The antibody Fv in these notes covers a mostly helical surface of an excisionase from Pseudomonadota, where aromatic and aliphatic side chains lie among several glutamates. All structures and binding outcomes here are computational estimates, and none has been measured.

Target sequence: MIRWLTISKFAAESGYSEKAIRRKIEDRIWAEGRIWRKAPDGRILISTEGYEEWVERGGVLKRIQPRVSKSRE

Starting design: VH: EVQLVESGGGLVQPGGSLRLSCAASGFTIRNNIMHWVRQATGKGLEWVSGIMIFGFTKYPDSVKGRFTISRENAKNSLYLQMNSLRAGDTAVYYCARVELSPGGVAIGMAVWGQGTTVTVSS VL: DIQMTQSPSTLSASVGDRVTITCRASQSIYDVLAWYQQKPGKAPKLLIYKASNLQSGVPSRFSGSGSGTEFTLTISSLQPDDFATYYCKQSYDGYTFGQGTKVEIK

Folding the sequences together gives this model.
Amino acid sequence: MIRWLTISKFAAESGYSEKAIRRKIEDRIWAEGRIWRKAPDGRILISTEGYEEWVERGGVLKRIQPRVSKSRE
Amino acid sequence: EVQLVESGGGLVQPGGSLRLSCAASGFTIRNNIMHWVRQATGKGLEWVSGIMIFGFTKYPDSVKGRFTISRENAKNSLYLQMNSLRAGDTAVYYCARVELSPGGVAIGMAVWGQGTTVTVSS
Amino acid sequence: DIQMTQSPSTLSASVGDRVTITCRASQSIYDVLAWYQQKPGKAPKLLIYKASNLQSGVPSRFSGSGSGTEFTLTISSLQPDDFATYYCKQSYDGYTFGQGTKVEIK
């Protein structure tokens, strides 16, 4: 069942800390709209289906990020 | 110590039903991604069902509508209900737990049971 | 449906040899590929995840490479313990195993 959860409820049900969830959002690891959205009251809501899709696809979004080791050997 | 132990395999006639169980120890099955994978004698591995963190279930076309994955958190157990069984369902059935990376994405099936044998024969 | 094709189906090699197994996907799976080892009568064991990352407890002689549609598992110096069947698996869209590669010790 597709559900949109507050950060606190998502943390309770997923095992993530609230800090970890906010980090995923701030670092753009989780796509707005697909995984999270801002409700009219300002709360952040997380899609259970969007999150599971991201997990299953092995972080394809994470692979697009610039390589940290580009300038290191 | 993390372990998975399958049970419930046996001999069943075509068209019959069977329920497999997978008992987890050393971790709670809640919030874990779990799968069933089967292997016919002398053949390769075939994924047959998965259940996600929030309880979404997935199946390949070969078993969709006949097999149902579920978990019972109170008993720390995973199940596979198999209906309308065919000779082609004869295999060893494994349950497996997916490990997540530090970044929170699926790595792969890192914990496996020993398997339970299902034979569908007249 | 994403198909995974391994080659070769069977490979014979001597202890100390460098062994290479390939896996081809019918469409891009980015790096969402894992390698498993299976010995007779045993459950599979995860070796490599995300194409190139070594699973904890796996010897460093195992390595993986590739992205998109073509992937390689390499054993740098084959040991007696490496006699097994190897499977690739994609998990980008659904879950598909390759047909397996049996590595036989000469």

Numbering runs sequentially along each chain. Binder residues carry a VH or VL label, and unlabelled residues belong to the target.

At the start, CDR-H2 lies over E52, with VH F54 reaching across to the helix bearing E13 and S14. CDR-H3 meets W54 and V55, while VL meets E56 and R57. This design is the first running best.

The first mutant has F to Y at VH position 56 and V to A at VL position 32. Its predicted strength of binding persists. VH Y56 keeps the phenylalanine's contacts with M1, E49 and E52 but leaves T48. The shorter VL A32 no longer reaches R57, while VL S91 gains a hydrogen bond to the E56 backbone. These changes may be minor or may cancel, and neither mutation is kept.

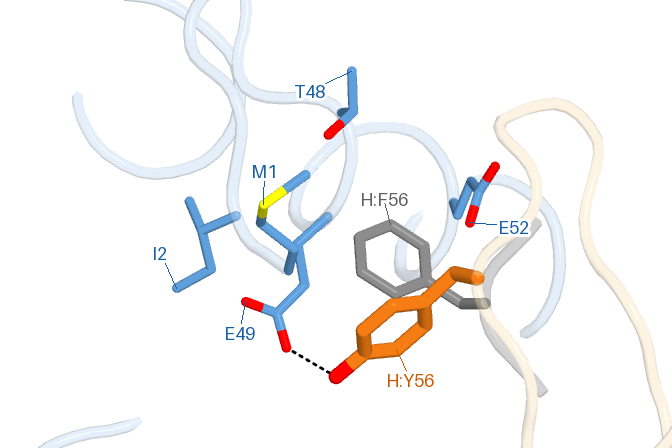
F to Y at VH position 56 near M1, T48, E49 and E52, with the old side chain gray, the new one orange and target residues blue. Dashes in these pictures mark polar contacts in a single prediction; a bond that most other predictions lack is treated as absent in the text.

The next mutant, I to H at VH position 53 with A to I at VH position 106, is likely to bind far less avidly than the running best. VH I53 normally rests against Y51 and hydrogen-bonds to E52 through its backbone, while VH A106 sits against V55, their backbones hydrogen-bonded. The mutant cannot be placed reliably on the target. A polar ring at one site or a branched side chain at the other could upset these close approaches.

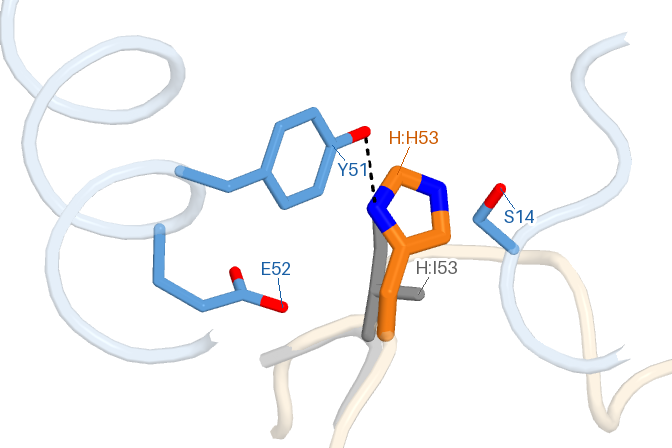
I to H at VH position 53, beside S14, Y51 and E52.

Following G to M at VH position 104 and K to Q at VL position 50, the target is expected to be bound worse than by the running best. Both original residues only graze the target. VH M104 now leans on Y16, and VL Q50 hydrogen-bonds to the G58 backbone. However, VH G103 loses its backbone hydrogen bond to K24, and VH V105 leaves G59. Replacing the flexible glycine may shift CDR-H3, though the VL mutation could also contribute.

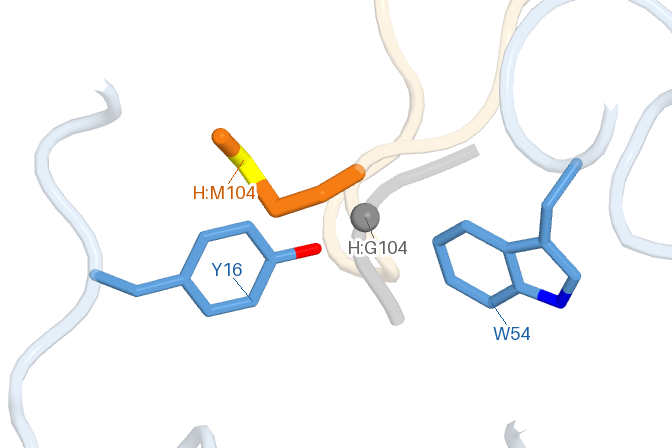
G to M at VH position 104, beside Y16 and W54.

What F to N at VH position 54 and Y to R at VL position 30 do, basically, is sharply reduce predicted binding. No dependable complex emerges. VL Y30 has no stable contact to lose, whereas VH F54 nestles among F10, E13, S14, T48, Y51 and E52. A small polar amide probably replaces that broad nonpolar ring poorly.

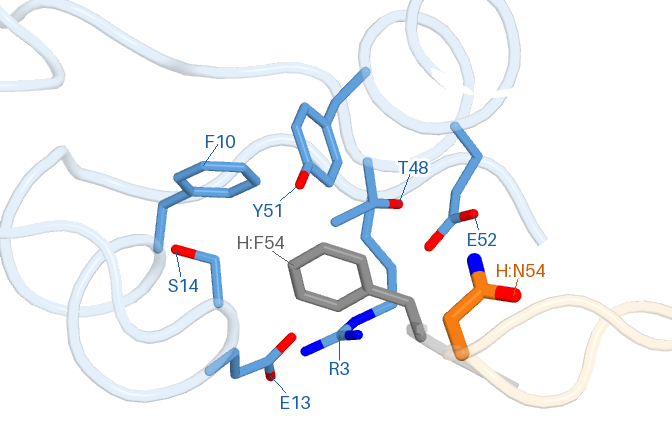
F to N at VH position 54, among F10, E13, S14, T48, Y51 and E52.

For the mutant with F to R at VH position 54 and S to Y at VL position 91, the computed strength of binding shrinks greatly. Its placement is also uncertain. Arginine might seem suited to E13 and E52, but partly burying a charge beside F10 and Y51 is probably costly. A tyrosine could also crowd E56, which VL S91 only brushes.

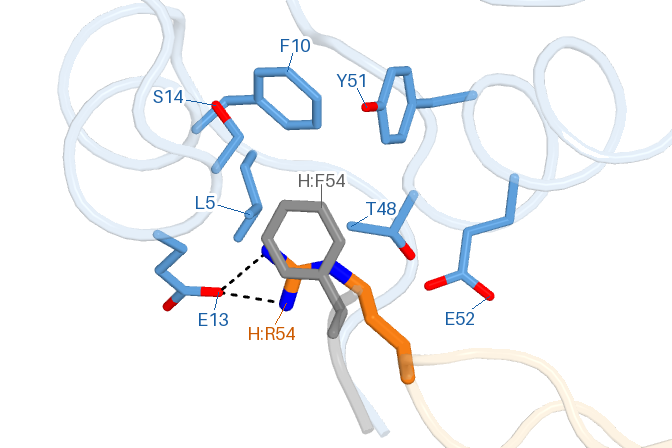
F to R at VH position 54, among F10, E13, S14, T48, Y51 and E52.

The mutant with Y to K at VL position 30 and Y to R at VL position 95 is likely to bind about as well as the running best. VL K30 reaches V60, as VL V32 now does, and VL R95 turns the tyrosine's hydrogen bond with E56 into a salt bridge. VH V105 loses G59. Exposed charge pairs compete with water, which may explain the lack of gain. The starting design stays.

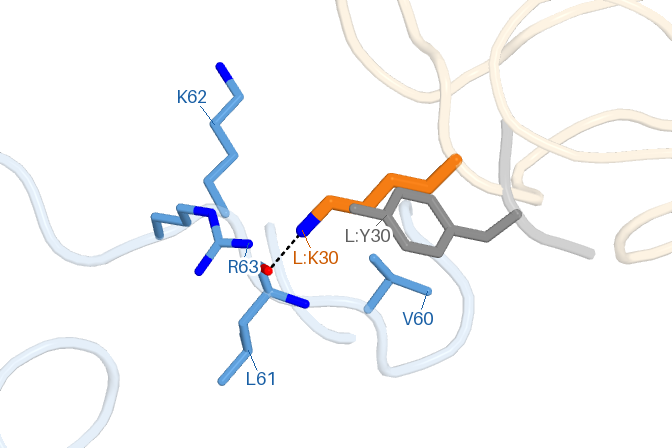
Y to K at VL position 30, near V60, L61, K62 and R63.

Following F to Q at VH position 54 and F to Y at VH position 56, the target is predicted to be bound worse than by the running best. VH Q54 holds on to E52 but gives up F10, E13, S14, T48 and Y51, and the VH G103 bond to K24 disappears. VH Y56 adds hydrogen bonds to T48 and the M1 backbone. Since that tyrosine is tolerated in the first mutant, the lost packing at VH position 54 is the likelier cause.

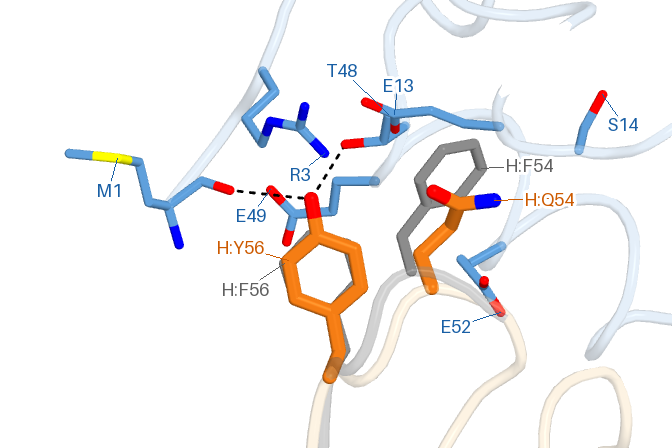
F to Q at VH position 54 and F to Y at VH position 56, near M1, E13, S14, T48, E49 and E52.

In the model, G to F at VH position 103 and I to A at VL position 29 basically leave binding as it was. VH F103 retains the backbone hydrogen bond to K24 and lays its ring against the target's I29 and W54. VL position 29 makes no lasting contact either way. Elsewhere, VL V32 gains V60 and VH V105 loses G59. The contacts do not explain why the added packing brings no benefit, and the pair is dropped.

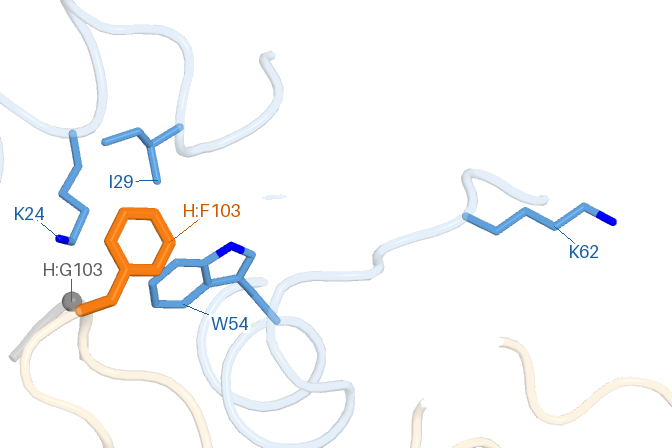
G to F at VH position 103, near the target's K24, I29 and W54.

For the mutant with A to E at VH position 106 and S to R at VL position 91, the predicted strength of binding shrinks. VH E106 preserves the alanine's hold on V55 but also presses against E56. VL R91 reaches well beyond the serine, contacting E56 and hydrogen-bonding to its backbone, while VH V105 leaves G59. Two glutamates side by side may repel, or the two longer side chains may crowd the site.

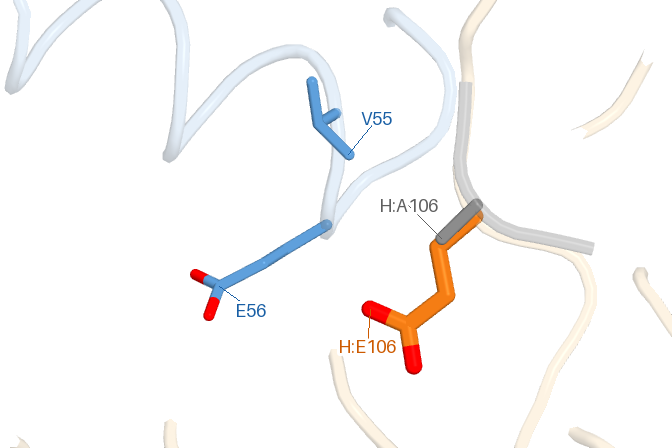
A to E at VH position 106, beside V55 and E56.

The mutant with S to A at VH position 101 and A to P at VH position 106 is likely to bind far less avidly than the running best. The model settles on no trustworthy arrangement. VH S101 has no regular partner on the target, so suspicion falls on the proline. It restricts the loop and lacks a backbone NH, either of which could break the backbone pairing of VH A106 with V55.

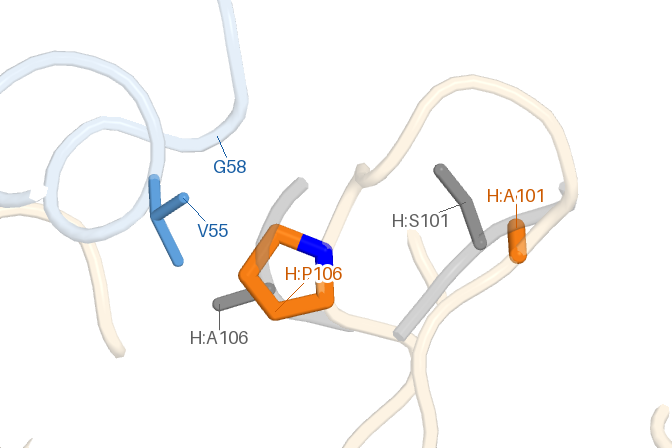
A to P at VH position 106 and S to A at VH position 101, with V55 and G58.

Following N to E at VH position 31 and S to N at VL position 91, the target is expected to be bound about as well as by the running best. VH E31 loses the asparagine's faint contact with E13 and S14. VL N91 turns a glancing contact with E56 into a hydrogen bond to its backbone, while VH I53 slips off Y51. The trade appears even, and neither mutation is kept.

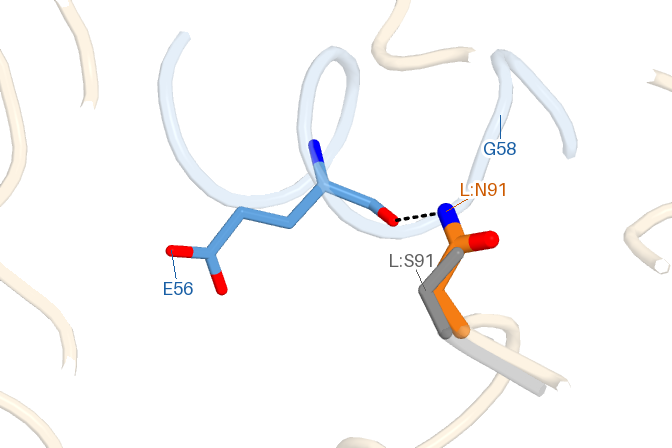
S to N at VL position 91, beside E56 and G58.

What F to L at VH position 54 and F to R at VH position 56 do, basically, is boost predicted binding. VH L54 keeps the ring's contacts apart from F10, so an aliphatic side chain seems sufficient here. VH R56 leaves M1 and T48 and stays against E49, with no salt bridge. The backbones of VH G55 and VH R56 now hydrogen-bond to E52, while the bonds from VH I53 to E52 and VH G103 to K24 are lost. VL V32 gains V60. CDR-H2 may be settling more snugly around E52, though neither mutation can be credited alone. This mutant becomes the running best.

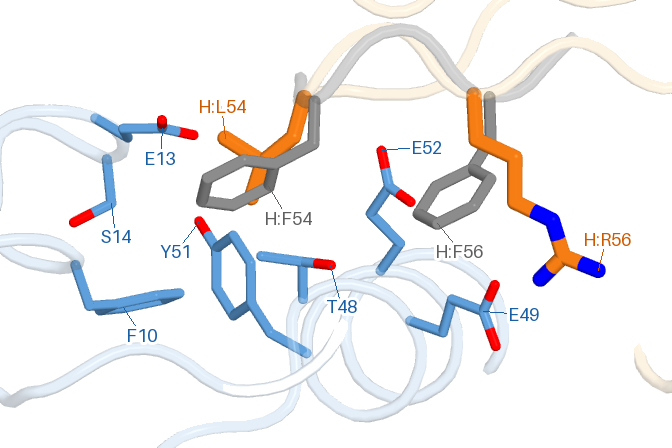
F to L at VH position 54 and F to R at VH position 56, near F10, E13, S14, T48, E49, Y51 and E52.

For the mutant with L to S at VH position 54 and S to E at VL position 91, the modelled strength of binding shrinks drastically. No reliable binding position is found. Serine is probably too small and polar to fill the leucine's space between S14, T48 and Y51. The new glutamate also brings negative charge close to E56, which VL S91 only skims.

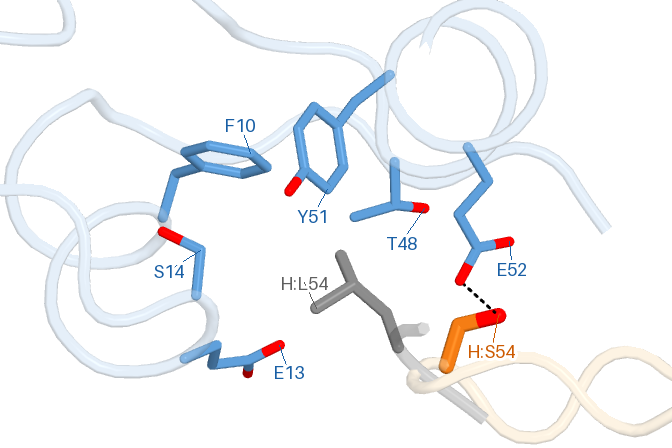
L to S at VH position 54, among F10, E13, S14, T48, Y51 and E52.

The mutant with Y to W at VL position 30 and Y to F at VL position 92 is likely to bind about as well as the running best. In that design VL Y30 touches V60, and the larger tryptophan adds R57. VL F92 keeps the tyrosine's packing and backbone hydrogen bond with R57, suggesting that the hydroxyl is dispensable. VH N31 gains a hydrogen bond to the E13 backbone, but VL V32 leaves V60 and VH A106 leaves E56. The running best is unchanged.

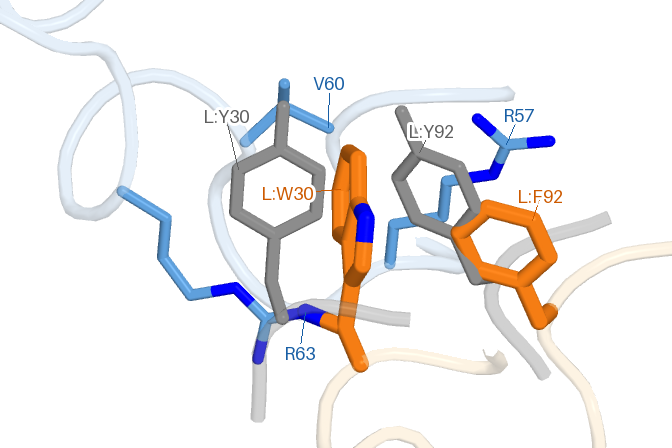
Y to W at VL position 30 and Y to F at VL position 92, near R57, V60 and R63.

Following R to S at VH position 56 and V to L at VL position 32, the target is predicted to be bound better than by the running best. VH S56 gives up E49 but keeps the backbone hydrogen bond to E52 and adds one through its hydroxyl. VL L32 contacts R57 and V60 as the valine does, perhaps more fully. VH N31 gains a hydrogen bond to the E13 backbone, while those from VL K50 to G58 and VL Y95 to E56 vanish. Either mutation could account for the gain, and both join VH L54 in the new running best.

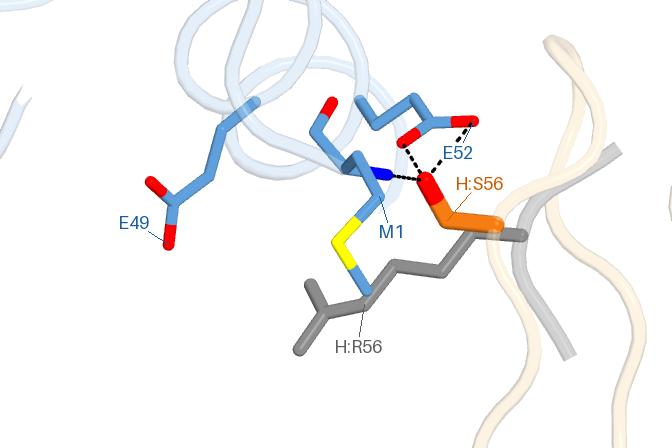
R to S at VH position 56, near M1, E49 and E52.

Basically, G to V at VH position 104 and L to Q at VL position 32 are computed to reduce binding heavily. VH V104, like the glycine, only skims the target. VL Q32 stays against R57 and hydrogen-bonds to its backbone but loses V60. VH V105 comes away from W54 and V55, and VH A106 no longer packs against V55, although VH I53 gains contact with E52 and VH L54 with F10. As with methionine earlier, replacing the glycine may displace CDR-H3, and the polar glutamine may add to the cost.

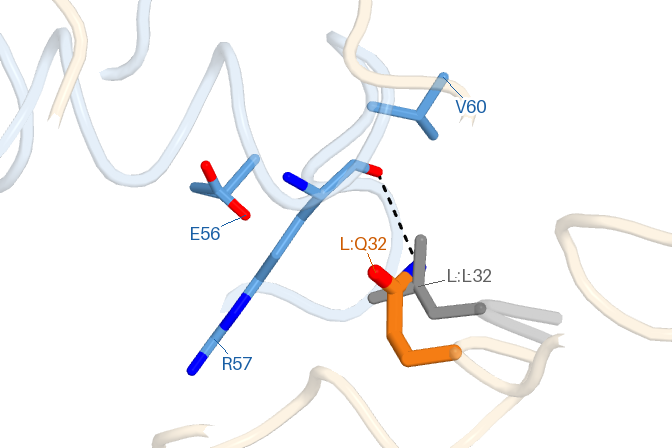
L to Q at VL position 32, beside E56, R57 and V60.

For the mutant with L to R at VH position 54 and Y to K at VL position 30, the predicted strength of binding shrinks steeply. The complex cannot be modelled with confidence. VL Y30 normally touches V60, but lysine is tolerated there in an earlier mutant. The likelier cause is again a charged arginine in the space beside T48 and Y51.

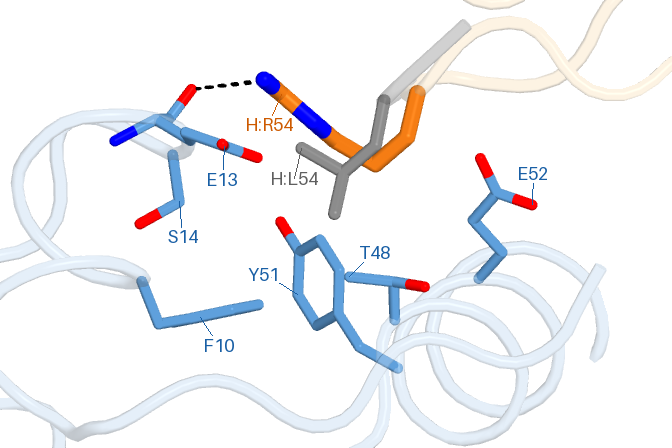
L to R at VH position 54, among F10, E13, S14, T48, Y51 and E52.

The best design overall carries F to L at VH position 54, F to S at VH position 56 and V to L at VL position 32. It is predicted to bind far better than the start, with moderate confidence in the modelled interface.

Final design: VH: EVQLVESGGGLVQPGGSLRLSCAASGFTIRNNIMHWVRQATGKGLEWVSGIMILGSTKYPDSVKGRFTISRENAKNSLYLQMNSLRAGDTAVYYCARVELSPGGVAIGMAVWGQGTTVTVSS VL: DIQMTQSPSTLSASVGDRVTITCRASQSIYDLLAWYQQKPGKAPKLLIYKASNLQSGVPSRFSGSGSGTEFTLTISSLQPDDFATYYCKQSYDGYTFGQGTKVEIK

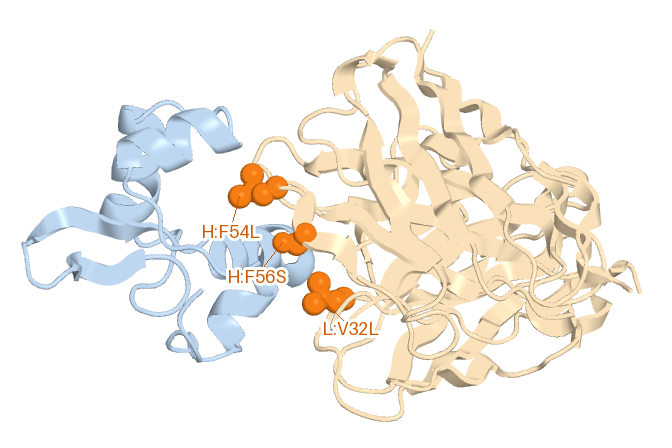
The whole final complex, with the target pale blue, the binder pale orange and side chains that differ from the start as orange spheres.

The predictions favor a binder that wraps E52 in hydrogen bonds from the backbone of VH positions 54 to 56 and covers the nonpolar surface nearby. VH position 54 suits a sizeable hydrophobic residue, leucine or phenylalanine, against S14, T48 and Y51, with VH I53 alongside. VH position 56 accepts varied side chains, and the best design uses a small hydroxyl that reaches E52. In CDR-H3, the favored arrangement keeps VH G104, with VH V105 against W54 and V55 and a small VH A106 paired with the V55 backbone. On VL, it places leucine at position 32 against R57 and V60, and an aromatic ring at position 92 against R57.

Because the mutations come in pairs, these assignments remain inferences. The predictions argue against polar or charged residues at VH position 54, against replacing VH G104, and against larger residues or proline at VH position 106. They also give no sign that extra contacts at the rim, or a new salt bridge to E56, are enough to improve binding.